The starting design was a nanobody that sat against a largely helical face of a bacterial AraC-family transcriptional regulator, using all three CDRs. All structures here were modelled, and every verdict on binding is a prediction from the modelled interface, not a measurement.

Target sequence: MNKIAKAITGNTVKSFIDNFVILEIKRQLAISDISIKELTYLMGFEEPTNFVKYFKKHTSHSPSQFRKILKK

Starting nanobody: QLQLVESGGGLVQPGGSLRLSCEASGSISRFYLMAWYRQAPGKQRELVAWISRLGTTYYADSVKGRFTISRDNAKNTVYLQMNSLRPEDTAIYYCAASEFVGGDRETHWGKGTPVTVSS

A model of the two together, with the target as the first chain:
Amino acid sequence: MNKIAKAITGNTVKSFIDNFVILEIKRQLAISDISIKELTYLMGFEEPTNFVKYFKKHTSHSPSQFRKILKK
Amino acid sequence: QLQLVESGGGLVQPGGSLRLSCEASGSISRFYLMAWYRQAPGKQRELVAWISRLGTTYYADSVKGRFTISRDNAKNTVYLQMNSLRPEDTAIYYCAASEFVGGDRETHWGKGTPVTVSS
């Protein structure tokens, strides 16, 4: 696989902006009792399904699954 | 369609200060991230700073302690206060705004405002 082509296209390369967004979501899941629905709207997603899709794409977990892992 | 208009750039002496503004044509409260990038001649565009919807900030190591990003949702504006400017800060500065569209991230760019730091 050509790493340069992946970096140029942006479709297959995780951006460093997305890394910081994911870090912010993970912090909220770890430090507060905010519901997944409330966190969806706090982060600027229109619907919870879009939020879950985004988080799964970048972490391979749903937000609920990730929070459960952190609290165990 | 979203428009981002940067202003406040110009010529300044080393050690001086400038305040950049980026005004959006719509509410910036919906964007999870507002950012400043810069591009010097012959170099790739690089991240300078960003601020999230939650007020979390990030700064590139080269500008930490000298630059401050802020946002004013009522004015639909993001600012970059640049202090202790150095010749290395010479670049075109771009405002960027990121939003979620259907679970994907989309980024919008301004046209840029030039900053020159020279004696």

With each chain numbered sequentially, the nanobody's Y32, L33 and W50 covered a hydrophobic patch of target residues F16, I17, F20 and V21. In CDR2, R53 and L54 lay against target L42, and T56 hydrogen-bonded to target E24. In CDR3, F100 nestled among target V21, F45 and Y54, while D104 and R105 formed salt bridges with target K57 and D18, respectively.

Trial 1, L33M in CDR1, was expected to leave affinity about the same. Methionine kept leucine's contact with target I17 and also reached F20, and framework Y37 met target V13. The extra packing brought no clear benefit, so the starting design remained the reference, the best design so far.

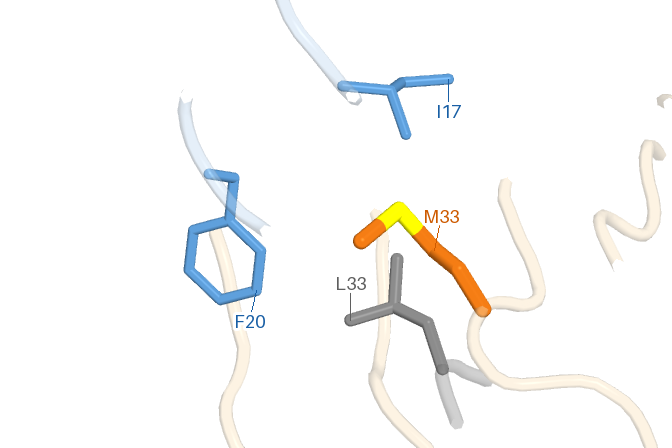
L33M beside target I17 and F20, with the old side chain gray, the new one orange and target residues blue. Throughout, dashed lines are the polar contacts of just the one model drawn; the text follows the consensus of the predictions, so the two can differ.

In trial 2, R105G also made little difference to expected affinity and was not kept. Glycine gave up the hydrogen bond to target S15, the packing on I17 and the salt bridge with D18. However, the nanobody shifted and brought its Y37 and W109 against target V13, which may have compensated.

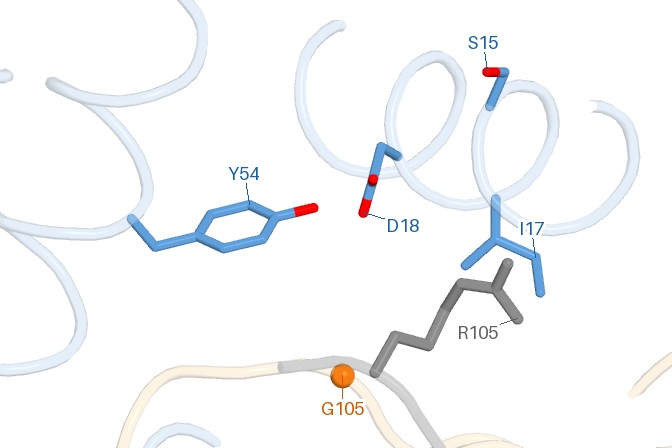
R105G with target S15, I17, D18 and Y54.

Trial 3 introduced E99R in CDR3, which was expected to enhance affinity and became the reference. Neither side chain held a stable contact with the target, so the effect was probably indirect. Elsewhere, framework Y37 and Q44 settled on target V13 and T9, while the nanobody's R53 left target G44.

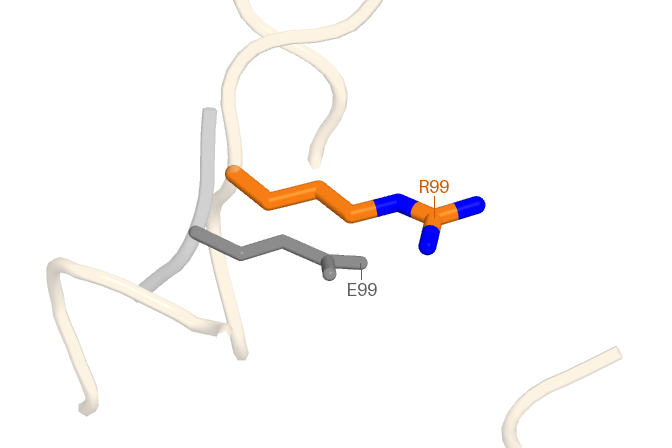
E99R, with no target residue near enough to draw.

Trial 4 paired T56A with R105S and was expected to reduce affinity. Alanine lost threonine's hydrogen bond to target E24 and its packing on F20. Serine 105 hydrogen-bonded to target K14 and D18, but lacked arginine's salt bridge and its contact with target I17. Since removing that arginine had been tolerated earlier, the missing hydroxyl at 56 is the likelier cause, though it was not isolated.

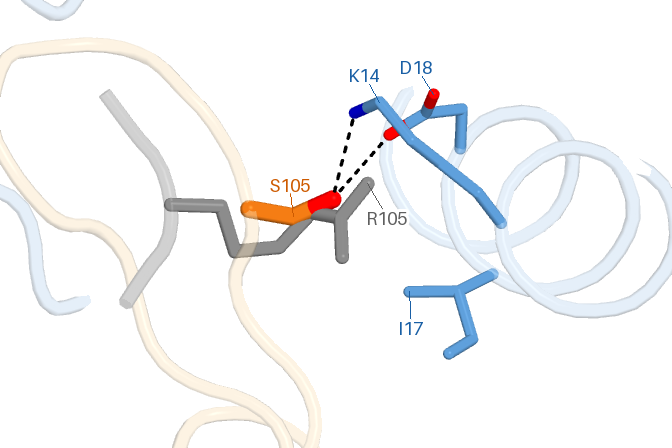
R105S with target K14, I17 and D18.

L54H, in trial 5, was expected to reduce affinity sharply. Leucine had fitted against target E24, Q28 and L42, whereas with histidine the nanobody could not be placed reliably. A flat, polar ring was presumably a poor substitute for an aliphatic side chain there.

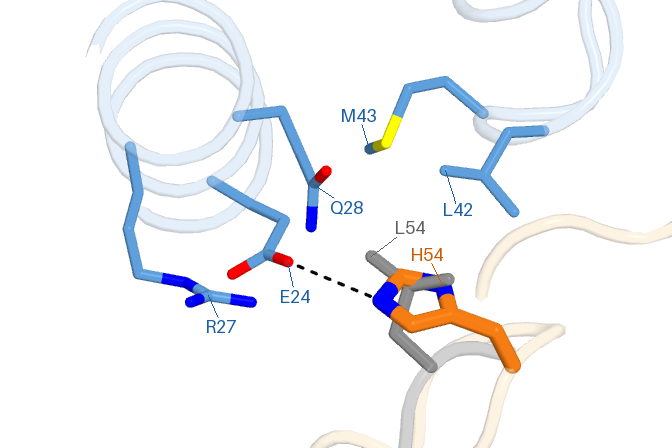
L54H among target E24, R27, Q28, L42 and M43.

Trial 6 combined S52T and T57I in CDR2, and the pair was expected to enhance affinity. Threonine 52 retained serine's packing on target F20 and added a hydrogen bond to E24, while position 57 made no lasting contact before or after. The nanobody's R53 gained packing on target M43 and G44, although CDR1 lost some on target I17 and F20. The new hydrogen bond is a plausible explanation, but the mutations were only tried together. Both were carried forward.

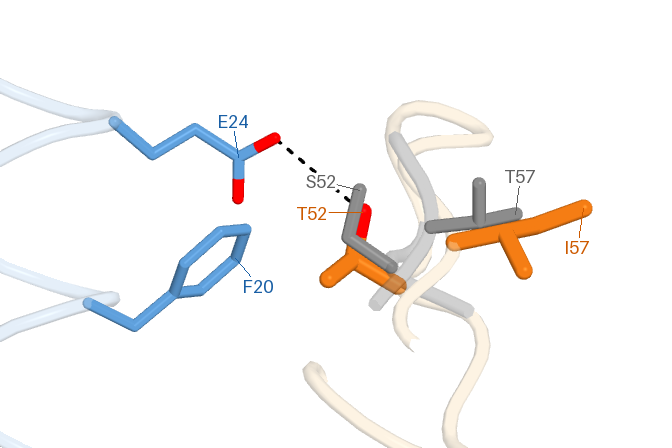
S52T and T57I with target F20 and E24.

In trial 7, Y32V with L54Y was expected to reduce affinity greatly. The nanobody's Y32 had lain against target V21, E24 and M43 and hydrogen-bonded to E24, while its L54 touched target E24, L42 and M43. The variant had no dependable binding pose, so shrinking one side chain, enlarging the other, or both could have been responsible.

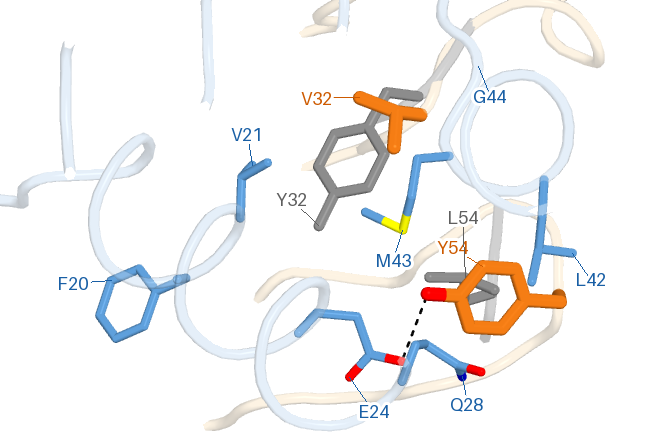
Y32V and L54Y with target residues including V21, E24, L42 and M43.

Trial 8, R30T with G103H, was expected to reduce affinity. Position 30 in CDR1 only grazed target G44 either way. In CDR3, histidine leaned on target K53 and Y54, where glycine had merely brushed target N50 and Y54. Meanwhile, framework Y37, Q44 and E46 lost their contacts with target V13, T9 and A7, suggesting that a local gain was outweighed by losses farther away.

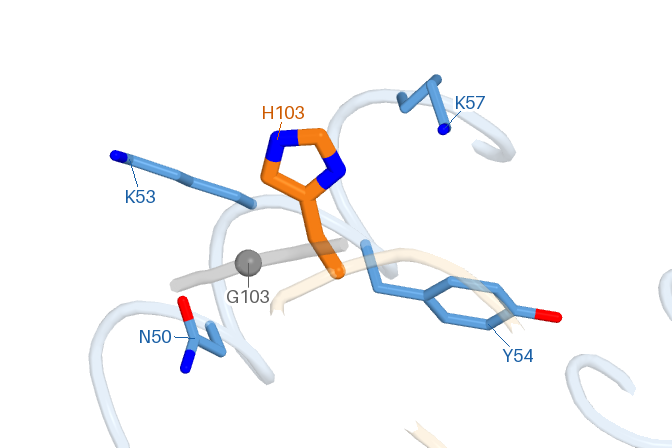
G103H near target N50, K53, Y54 and K57.

Y58M and G103E, in trial 9, were expected to reduce affinity substantially. Methionine still touched target F16, as tyrosine had, and glutamate lay against target K53 without forming a salt bridge. The same framework contacts disappeared as in trial 8. Larger residues at 103 may have disturbed the nanobody's seating, and losing the ring at 58 may have added to the cost.

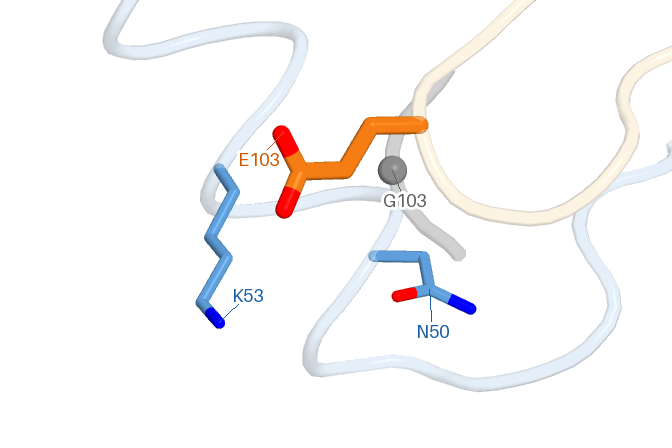
G103E near target N50 and K53.

Trial 10 brought R53F and L54F, which together were expected to reduce affinity markedly. Arginine had hydrogen-bonded to the backbone of target Y41 and L42, which a phenylalanine side chain cannot do, and its replacement kept only the packing on L42. The ring at 54 reached farther than leucine, adding target Q28 and L39, but the nanobody's F100 lost target V21. More hydrophobic contact at 54 apparently could not cover the losses.

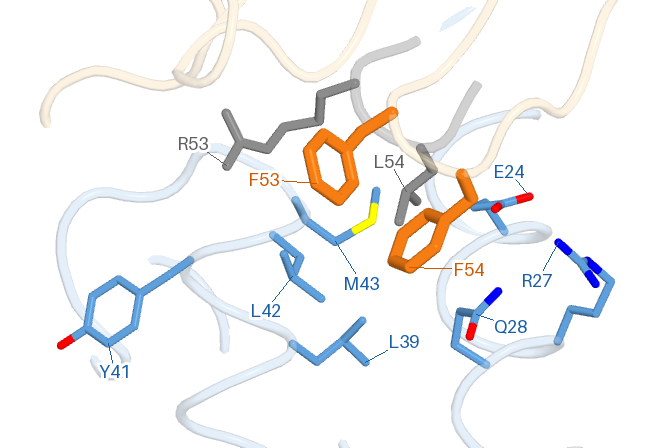
R53F and L54F with target residues including Q28, L39, Y41, L42 and M43.

In trial 11, T56S was expected to enhance affinity, and it joined the reference. Serine packed against target F20 and hydrogen-bonded to E24 just as threonine had. Unlike alanine it preserved the hydroxyl, but the contacts do not explain why dropping the methyl group helped.

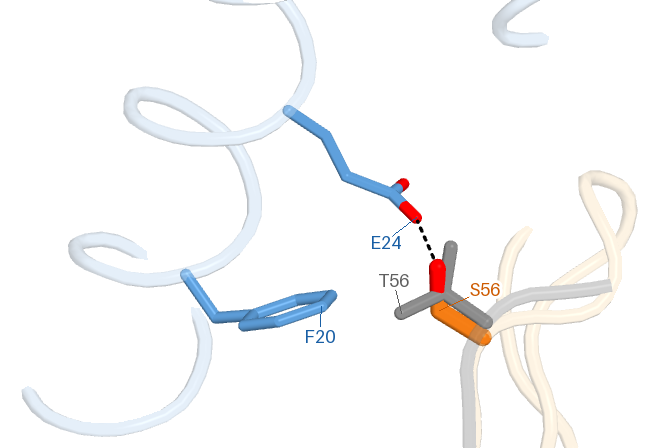
T56S beside target F20 and E24.

The charge reversal R105E, in trial 12, was expected to reduce affinity severely. Arginine had paired with target D18, packed on I17 and hydrogen-bonded to the backbone of K14, despite that lysine's positive charge. Glutamate only skimmed K14 and I17, and the nanobody's Y32 and R53 lost their hold on target E24 and M43, respectively. Given that glycine was tolerated in the starting design, repulsion from target D18 may have mattered more than the lost salt bridge.

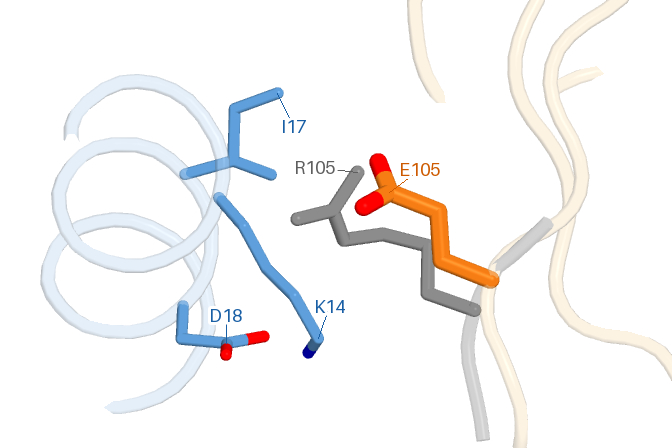
R105E with target K14, I17 and D18.

Trial 13 made S98D and G103P in CDR3, a combination expected to enhance affinity. Aspartate lightly touched target I17, where serine had no persistent contact, and proline turned glycine's glancing approach into packing on target N50 and K53. The framework contacts survived this time. Compact proline may have fitted the space or steadied the loop, though its share cannot be separated from the aspartate's. Both entered the reference.

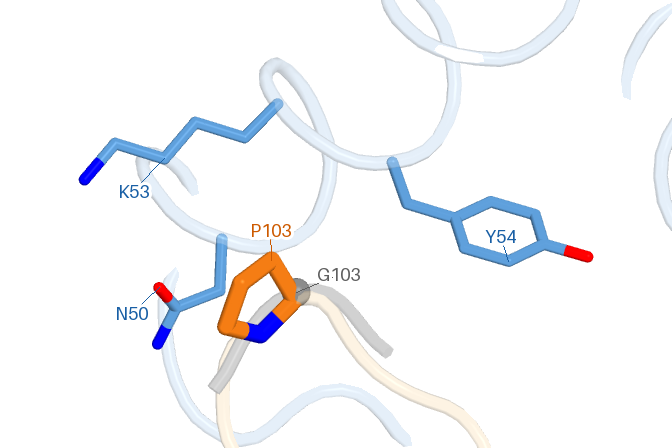
G103P near target N50, K53 and Y54.

With Y58F in trial 14, affinity was expected to stay essentially level, and the reference stood. Phenylalanine remained on target F16 and also reached I8, so the tyrosine hydroxyl seemed dispensable.

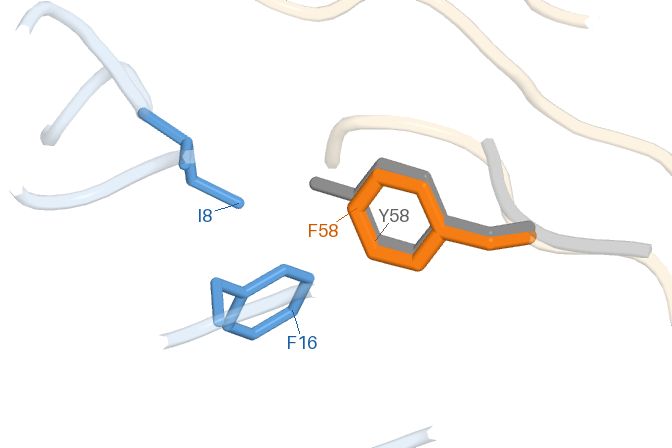
Y58F beside target I8 and F16.

Trial 15, P103A, was likewise expected to have little effect on affinity, and proline was retained. Alanine preserved the packing on target N50 and K53, and its backbone hydrogen-bonded to target K57. Small size therefore seemed more important here than proline's ring.

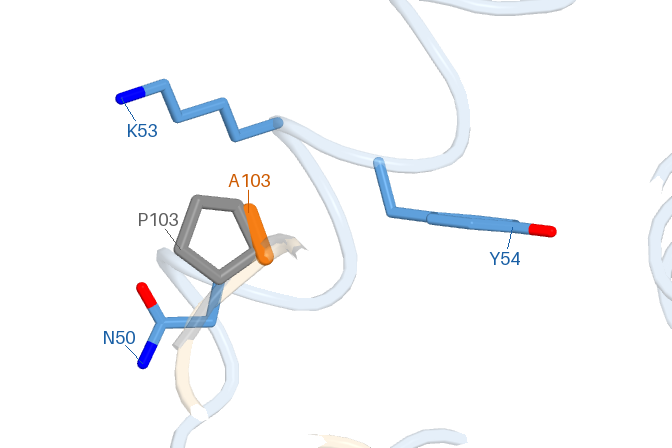
P103A near target N50, K53 and Y54.

In trial 16, L54Y with S56Y was expected to reduce affinity. Tyrosine 54 hydrogen-bonded to the backbone of target L42 and M43 but gave up leucine's packing on E24, Q28 and M43. Tyrosine 56 stayed on target F20 but hydrogen-bonded to R27 instead of E24, and the nanobody's T52 also lost its bond to E24. The new hydrogen bonds apparently did not repay the disruption around that glutamate.

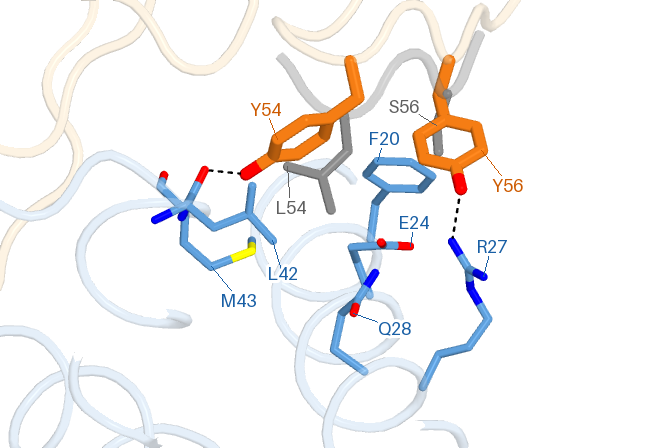
L54Y and S56Y with target F20, E24, R27, Q28, L42 and M43.

The best design overall was the one from trial 13, carrying S52T, T56S, T57I, S98D, E99R and G103P. Together these mutations were expected to enhance affinity greatly over the start.

Final nanobody: QLQLVESGGGLVQPGGSLRLSCEASGSISRFYLMAWYRQAPGKQRELVAWITRLGSIYYADSVKGRFTISRDNAKNTVYLQMNSLRPEDTAIYYCAADRFVGPDRETHWGKGTPVTVSS

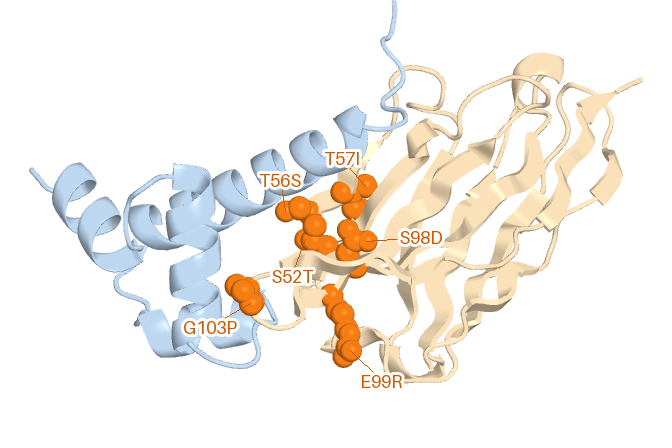
The final complex, with the target pale blue, the nanobody pale orange and side chains that differ from the start as orange spheres.

The predictions favored a binder that covered the target's hydrophobic face, around F16, I17, F20, V21 and M43, with aromatic side chains at 32, 50, 58 and 100, although 50 and 100 were never varied. They also favored hydroxyls at 32, 52 and 56 directed at target E24, arginine at 53 to bond with the backbone of target L42, and leucine at 54. In CDR3, the preferred choices were arginine over glutamate at 99, a compact proline or alanine at 103, and arginine at 105 near target D18, though glycine there was tolerated early on. The changes to avoid, by these predictions, were rings at 54, an acid at 105, and combinations that stripped hydrogen bonds from target E24 or put bulk at 103 while loosening the framework from target A7, T9 and V13.